# A nanobody against a sigma factor-like helix-turn-helix protein

The nanobody covers a helical surface of its target, a sigma factor-like helix-turn-helix DNA-binding protein, where leucine and isoleucine side chains lie among lysines and glutamates. All structures here are computed, and every outcome comes from a prediction about the interface, not from a measurement.

Target sequence: MLQIPLKSVTDKLKKEVIHIDNYKKTEYMLYNYKQFKVEIKNILLEIEDIENSYRGIGAMQYSDMPKAHNTNSAIEQEVEQKEKRIEHLNRLISKKENIIKRVDNALEALTDRERKIIELRYFNKIANNRVAEKLDLAEQTTSIMNRKIIDKLSTLMFF

Starting nanobody: EVKLVESGGGLVQPGGSLRLSCAASGFRFRMLIIGWYRQTPGKQRDLVADIGLGGNTNYGDSVKGRFTISRDNTKNTVYLQMNSLKPEDTAVYYCAAEDILSPNTTYWGQGTQVTVSS

Structure prediction before any mutation:
């Protein structure tokens, strides 16, 4: 085995960390796929509640308070707080949307059998031995297939 | 059911501008990823721009810096501002919407012609 320069060893270690990171990121995205869809629905409801709450509070404070009080500053602070909260919630939606779209696009490259393994193992969170049982496969065969599928998806999702 | 109606197409000289509108009717507008695709005869539809639920945008490489997509959730409408138009932008422009909860369902408008010619 040839001696490897220190710089080359460092580059090899960086590539190995990146590969492991992408594999774990892929599993994270798959495990959370269904949960993120539910969370987006709930975030949209929260945005609606904020919008309705502010409109009611703002109208009450504006119409019911004497003009000589610092009412405009209080209303302006409430509008700013609402906008910051909604902006934060929209950022959360966009992050989850990106993950869902990347998973959906990557799944198009899988066979029906490969998609079934992902559905059972990650979307439905069924343990590997139960997945093997459902597919009438050896447990080791299912584990090997699962690793190969994640490697393929990782390459498609992180390029 | 989501229905999409495009408007704002037409004939314009090179360097000109147009603004396309896509009005969506139906419920769940806020759950839709909405975008613009364009097609020239004999070619596939290409993504021009899309805008997500939280306002994130994506643009095709050939239109970056010239086109701007935006959405107005109070009017259920998505806009495409097209500036510095070139003859190669000539195409039929389609509005398309995708429900994030049902990824196999895409809704399409009827298309609007954009022609950039001297």
């Amino acid at each position: 085995m040839l001696q490897i320069p220190l710089k080359s060893v460092t580059d090899k270690l960086k590539k190995e960390v990146i590969h492991i990171d992408n594999y774990k990121k892929t599993e994270y995205m798959l495990y959370n796929y269904k949960q993120f869809k539910v969370e987006i629905k709930n975030i949209l409801l929260e945005i609606e509640d904020i919008e309705n709450s502010y409109r009611g509070i703002g109208a009450m404070q504006y119409s019911d308070m004497p003009k000589a009080h610092n009412t405009n500053s209080a209303i302006e602070q409430e509008v700013e707080q609402k906008e910051k909260r909604i902006e934060h919630l929209n950022r959360l939606i966009s992050k989850k949307e990106n993950i869902i779209k990347r998973v959906d696009n990557a799944l198009e490259a899988l066979t029906d059998r490969e998609r079934k393994i992902i559905e059972l193992r990650y979307f439905n969170k069924i343990a590997n031995n139960r997945v093997a049982e459902k597919l009438d496969l050896a447990e080791q065969t299912t584990s090997i297939m699962n690793r190969k599928i994640i490697d393929k998806l990782s390459t498609l999702m992180f390029f | 059911e989501v229905k999409l109606v495009e408007s704002g197409g037409g004939l314009v000289q090179p360097g000109g501008s147009l603004r396309l509108s896509c009005a969506a009717s139906g419920f769940r507008f806020r759950m839709l990823i909405i975008g613009w695709y364009r097609q020239t005869p004999g070619k596939q539809r290409d993504l021009v721009a899309d805008i997500g639920l939280g306002g994130n945008t994506n643009y095709g490489d050939s239109v970056k810096g010239r086109f701007t997509i935006s959405r107005d959730n109070t009017k259920n409408t998505v806009y495409l501002q097209m500036n510095s138009l070139k003859p190669e932008d000539t195409a039929v422009y389609y509005c398309a919407a995708e429900d994030i909860l049902s990824p196999n369902t895409t809704y399409w408008g009827q298309g609007t012609q954009v022609t950039v010619s001297s």

Nanobody numbering is sequential along the chain. In CDR1, Arg30 forms a salt bridge with target Glu51, while Met31 and Ile33 supply packing. CDR2 sits by target Ile93, Ser94 and Glu97. CDR3 reaches target Lys37, Lys41, Ile100 and Asp104, and its Glu98 pairs with target Lys101.

Each mutant is built on, and compared with, the best design so far, called the template. Residues belong to the nanobody unless marked as the target's.

## 1. Positions 33 and 100

This mutant has aspartate in place of Ile33, which rests against target Glu97 and Lys101, and lysine in place of Ile100, which meets the target's own Ile100. It ranks worse, with no reliable pose. Charges probably suit these packing sites poorly, though neither mutation is tested alone.

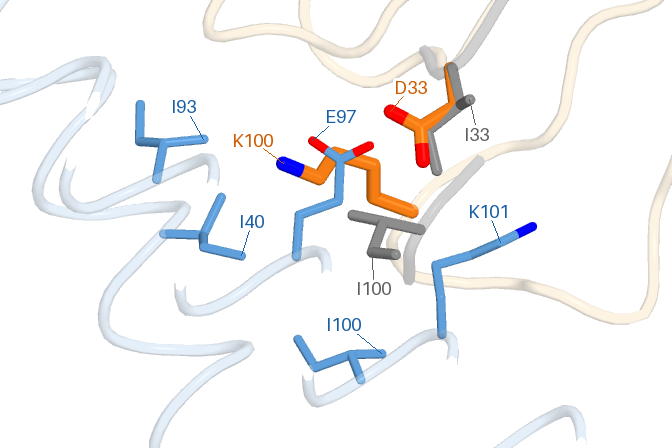
Asp33 and Lys100 overlaid on the template's pose near target Glu97, Ile100 and Lys101, with old side chains gray, new ones orange and target residues blue. The close-ups each come from a single predicted structure, whose polar contacts are dashed; the text counts only contacts that most of the models share.

## 2. Positions 52 and 54

CDR2 takes alanine in place of Gly52 and serine in place of Gly54. Both glycines graze target Glu97, and Gly54 also brushes target Asn90, Ile93 and Ser94. The result is a predicted loss, and the binding geometry is uncertain. The loop may need glycine's small size or backbone freedom.

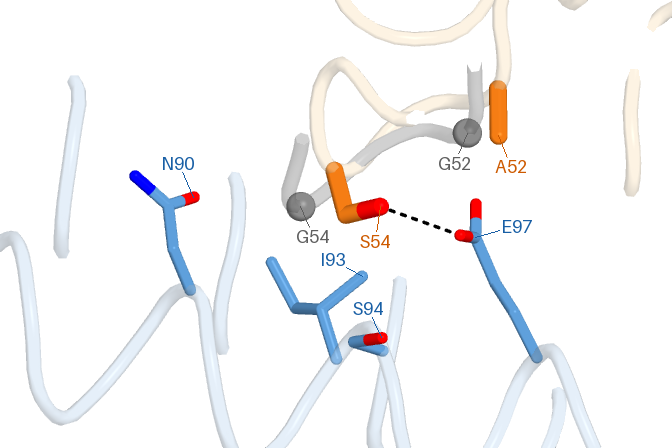
Ala52 and Ser54 beside target Asn90, Ile93, Ser94 and Glu97.

## 3. Position 54

Asparagine goes in place of Gly54, where the loop skims the target helix. The mutant underperforms in silico and cannot be placed with confidence. Although an amide can form hydrogen bonds, there may be no room for one here.

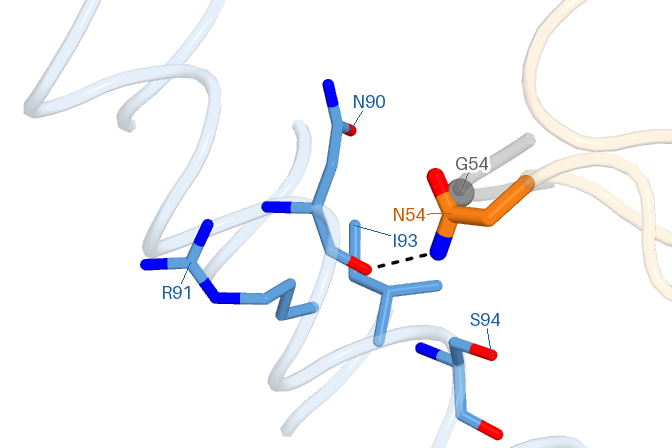
Asn54 with target Asn90, Arg91, Ile93 and Ser94.

## 4. Position 30

Here asparagine stands in place of Arg30, the partner of target Glu51. This ranks worse. No dependable pose emerges, but a short, neutral side chain cannot form the salt bridge, which is the likely cost.

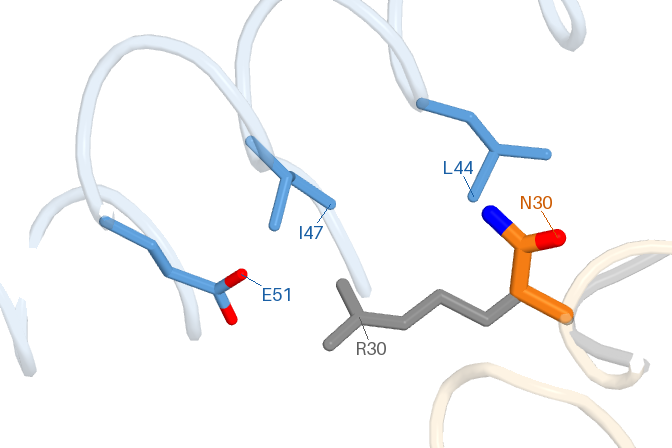
Asn30 overlaid on the template's pose near target Leu44, Ile47 and Glu51.

## 5. Position 54

Serine in place of Gly54 now appears alone, at the glancing contact around target Ile93 and Ser94. It brings a predicted loss and leaves the pose unresolved. Even a small side chain seems unwelcome at this point in CDR2.

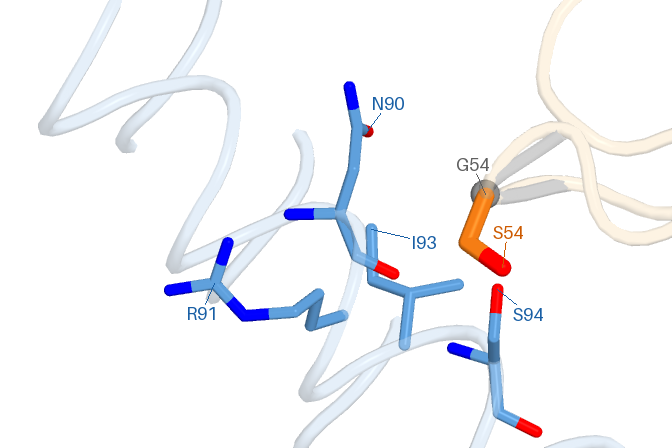
Ser54 overlaid on the template's pose near target Asn90, Arg91, Ile93 and Ser94.

## 6. Positions 30 and 52

The mutations are phenylalanine in place of Arg30, which pairs with target Glu51, and aspartate in place of Gly52, which lightly touches target Glu97. Together they underperform in silico, giving no trustworthy complex. Removing a positive charge and adding a negative one, each near a glutamate, could both contribute.

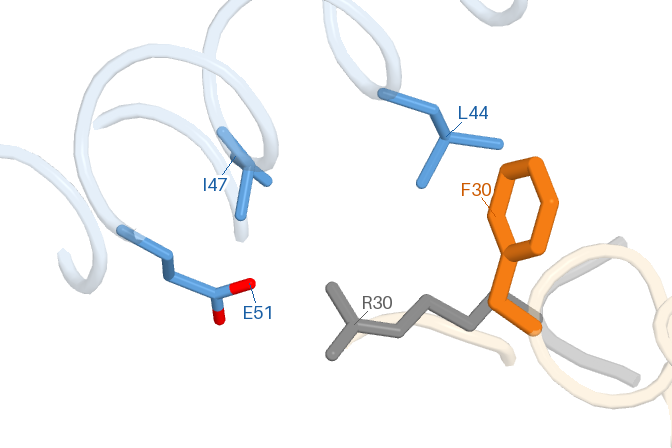
Phe30 overlaid on the template's pose near target Leu44, Ile47 and Glu51.

## 7. Position 53

CDR2 receives tyrosine in place of Leu53, which lies against target Ile93 and Glu97 and makes a backbone hydrogen bond to the latter. The mutant ranks worse, and its contacts are uncertain. The larger ring may push the backbone away from its partner.

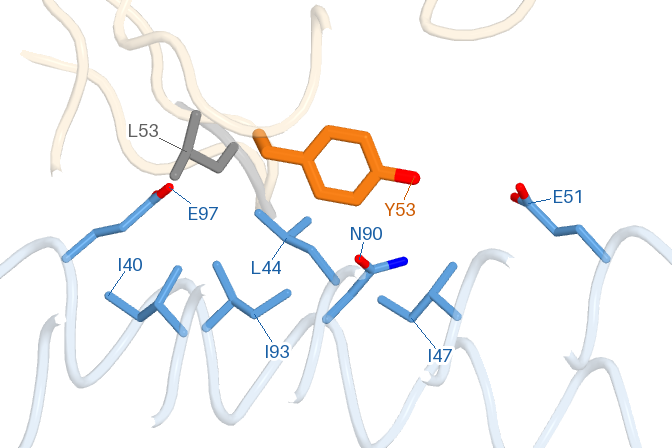
Tyr53 among target residues including Leu44, Ile47, Ile93 and Glu97.

## 8. Position 56

Aspartate goes in place of Asn56, a CDR2 residue that touches and hydrogen-bonds to target Ser94. A predicted loss follows, without a settled pose. Aspartate keeps the shape but trades a hydrogen-bond donor for a negative charge, plausibly a poor exchange near target Glu97.

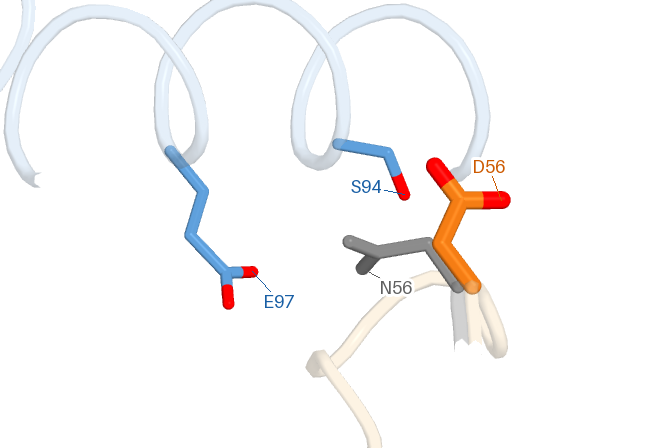
Asp56 overlaid on the template's pose beside target Ser94 and Glu97.

## 9. Position 104

This mutant carries glycine in place of Asn104, a CDR3 residue with no lasting target contact. It outperforms the template in silico and replaces it. Glycine makes no steady contact either, but Arg30 gains packing against target Leu44, while Leu53 loses its packing against target Ile93. The benefit is presumably indirect, perhaps through loop shape.

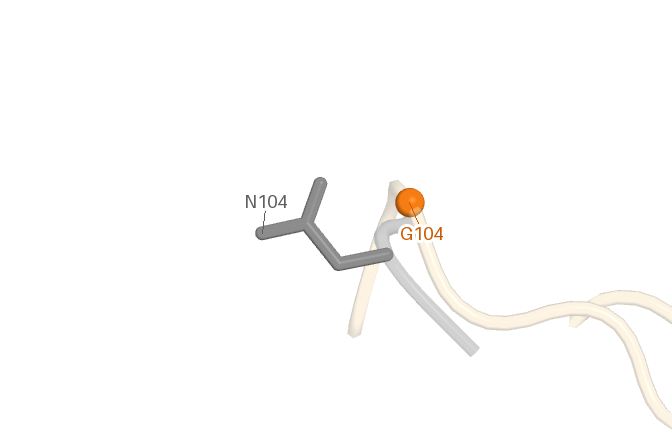
Gly104, with no target residue close enough to draw.

## 10. Positions 30 and 33

CDR1 takes isoleucine in place of Arg30 and tyrosine in place of Ile33. The arginine now touches target Leu44 and forms salt bridges with target Glu48 and Glu51, while Ile33 lies against target Glu97 and Lys101. The predicted loss is large, and no reliable pose remains. Lost charge pairing and crowding by the ring are both possible causes.

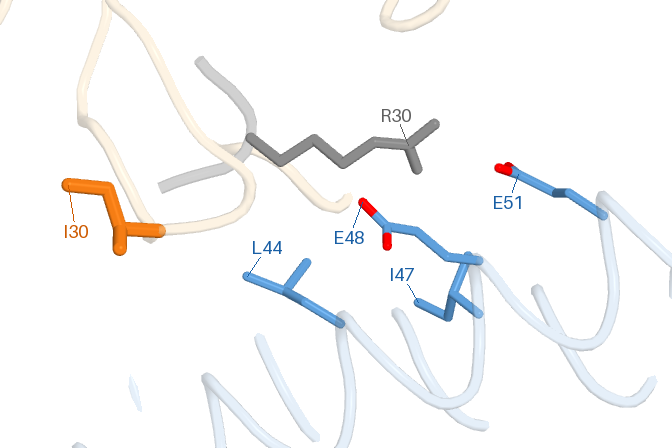
Ile30 overlaid on the template's pose near target Leu44, Ile47, Glu48 and Glu51.

## 11. Positions 101 and 103

CDR3 has tyrosine in place of Leu101, which leans on target Lys37 and Lys41, and tryptophan in place of Pro103, which meets target Asp104. The pair ranks worse, with its placement unclear. Two large rings may overfill the site, or the loop may miss proline's rigidity.

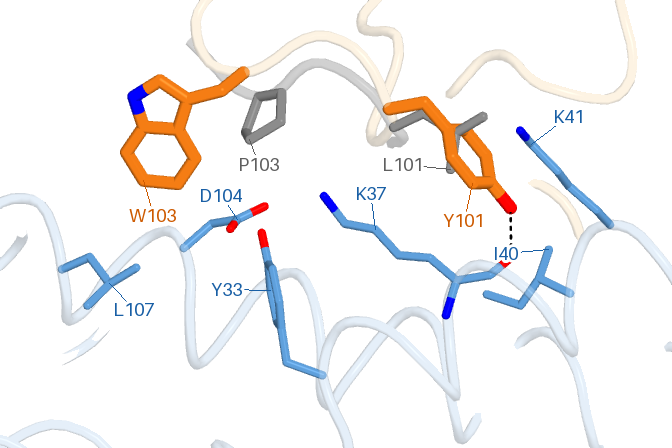
Tyr101 and Trp103 with target residues including Lys37, Ile40, Lys41 and Asp104.

## 12. Position 102

Glycine goes in place of Ser102, which makes no consistent contact from CDR3. The mutant ranks far better and becomes the template. The Gly102 backbone hydrogen-bonds to target Lys37, and Leu101 reaches target Ile40, although Arg30 leaves target Leu44 and Pro103 leaves target Asp104. Glycine tolerates unusual backbone angles, which probably lets the loop settle against the helix.

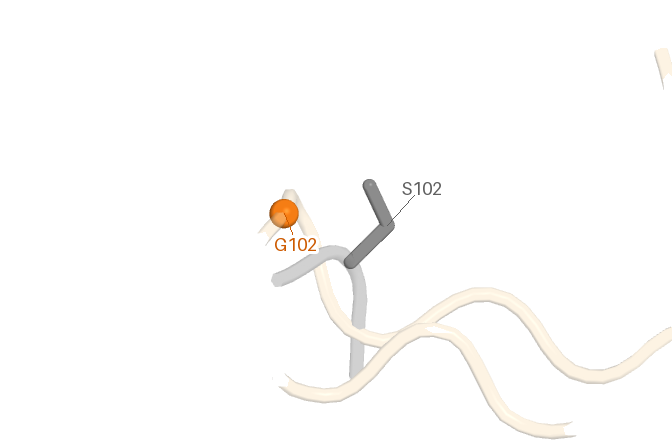
Gly102, with no target residue within drawing range.

## 13. Positions 31 and 104

This mutant combines arginine in place of Met31, now resting on target Lys41, with asparagine in place of Gly104, which has no steady partner. It underperforms in silico by a wide margin. Arg31 puts a positive charge near target Lys41, Asn104 makes no lasting contact, and Gly102 loses its bond to target Lys37. Repulsion, a less flexible CDR3, or both may be responsible.

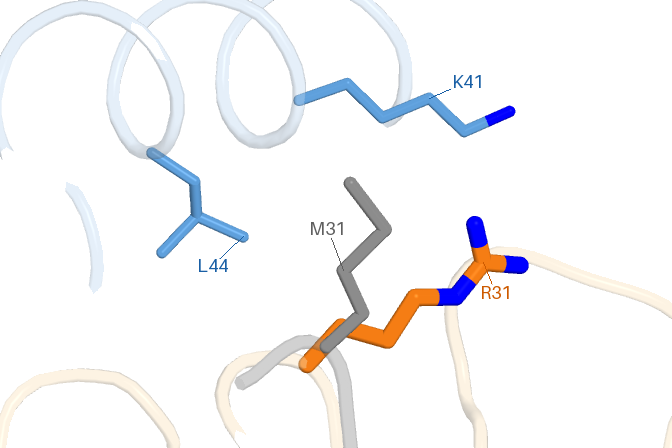
Arg31 beside target Lys41 and Leu44.

## 14. Position 102

Tyrosine stands in place of Gly102, whose backbone bonds to target Lys37. The outcome is a large predicted loss, with no dependable geometry. A bulky residue probably obstructs the loop conformation that glycine allows.

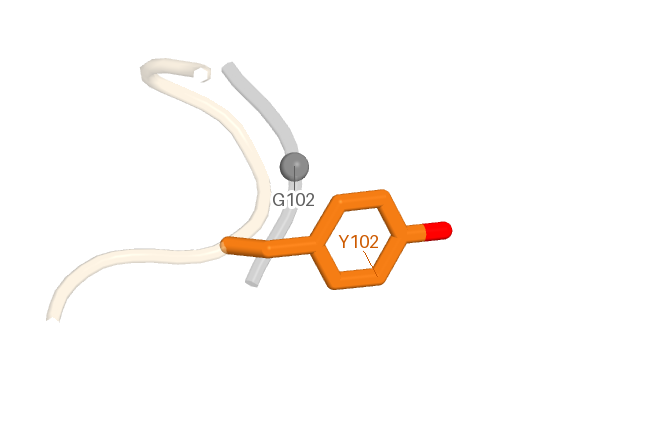
Tyr102, with no target residue near enough to show.

## 15. Positions 32 and 98

The mutations are phenylalanine in place of Leu32 in CDR1 and leucine in place of Glu98 in CDR3. Neither old residue holds a steady target contact in this template. The pair gives a predicted gain and is carried forward. Neither new residue engages the target consistently, though Arg30 regains target Leu44. The contacts leave the gain largely unexplained; altered packing within the nanobody is one possibility.

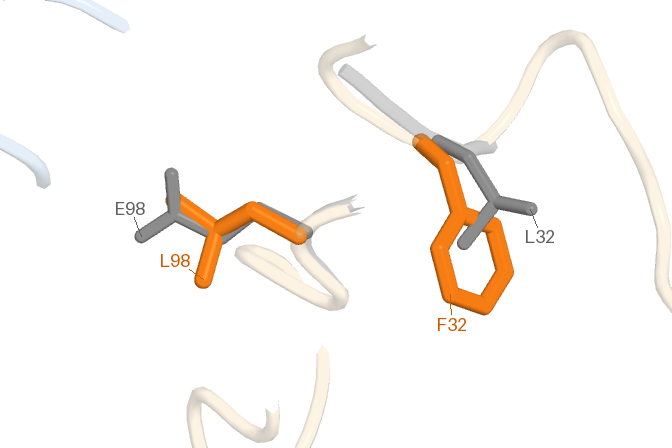
Phe32 and Leu98, with no target residue close enough to draw.

## 16. Positions 54 and 100

Serine goes in place of Gly54, which skims the helix around target Ile93, and tyrosine in place of Ile100, which contacts target Ile100 and Lys101. The mutant ranks far worse.

Ser54 meets target Ile93, while Tyr100 lies against target Ile100 and hydrogen-bonds to target Lys37 and the backbone of target Lys101. Met31 and Leu53 also gain packing, but Ile33 loses target Glu97 and Lys101. The new contacts may reflect a shifted, poorer fit, to which either mutation could contribute.

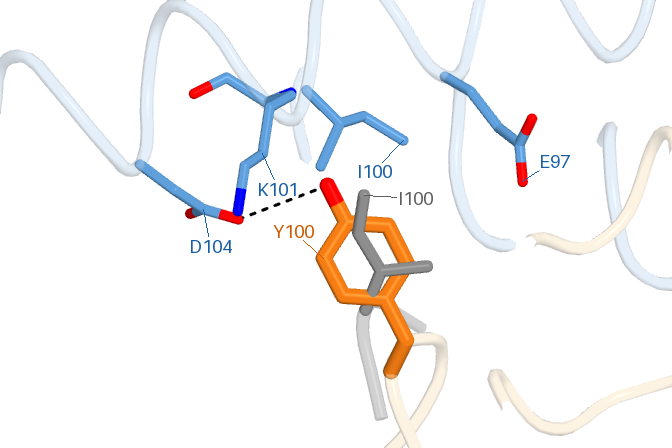
Tyr100 with target Glu97, Ile100, Lys101 and Asp104.

## 17. Position 102

This mutant has glutamate in place of Gly102, the backbone partner of target Lys37. It underperforms in silico. Glu102 forms a salt bridge with target Lys41 instead, Ile100 shifts from target Lys101 to target Glu97, and Arg30 loses target Leu44. The charge pair apparently does not repay the loss of glycine's backbone fit.

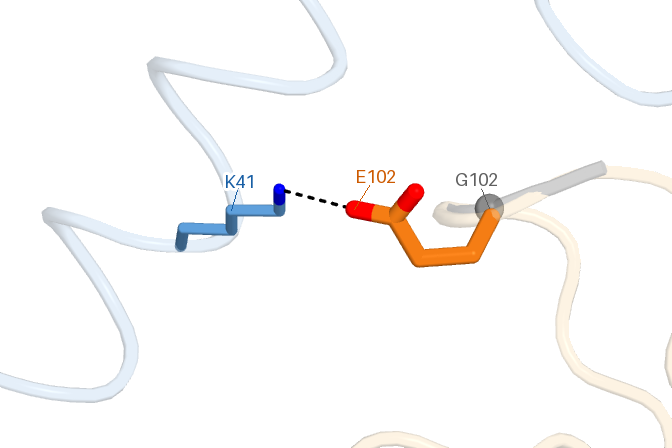
Glu102 beside target Lys41.

## What this target wants

The best design is mutant 15, which ranks far better than the start and carries Phe32, Leu98, Gly102 and Gly104.

Final nanobody: EVKLVESGGGLVQPGGSLRLSCAASGFRFRMFIIGWYRQTPGKQRDLVADIGLGGNTNYGDSVKGRFTISRDNTKNTVYLQMNSLKPEDTAVYYCAALDILGPGTTYWGQGTQVTVSS

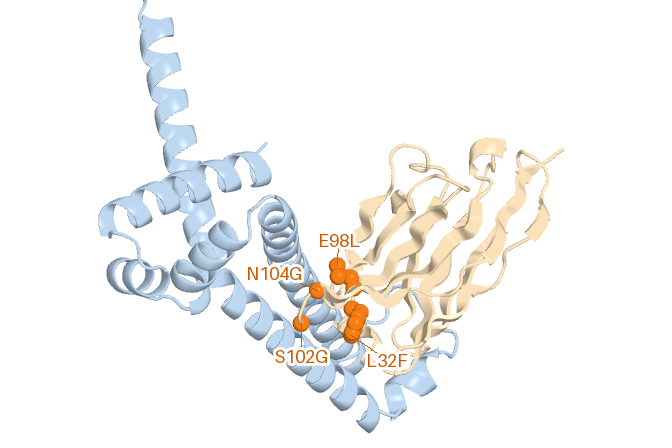
The final complex, with the target pale blue, the nanobody pale orange and side chains that differ from the start as orange spheres.

The predictions favor positive charge facing the target's acidic patch, with Arg28 pairing with target Glu48 and Arg30 with target Glu51. Packing comes from nonaromatic, hydrophobic side chains: Met31 on target Lys41, Ile33 on target Glu97 and Lys101, Ile100 on target Ile100 and Lys101, and Leu101 on target Lys37, Ile40 and Lys41. Many of these partners are charged, but their carbon stems offer nonpolar surface.

Modelled hydrogen bonds run from the Leu53 backbone to target Glu97, from the neutral amide of Asn56 to target Ser94 and Glu97, and from the Gly102 backbone to target Lys37. Glycine is preferred at 54, 104 and especially 102, while Phe32 and Leu98 are supported only as a pair.

The predictions disfavor replacing Arg30, adding side chains at those glycines, tyrosine at 53 and aspartate at 56. Less directly, the double mutants argue against replacing Gly52 and against charges or large rings at the packing positions.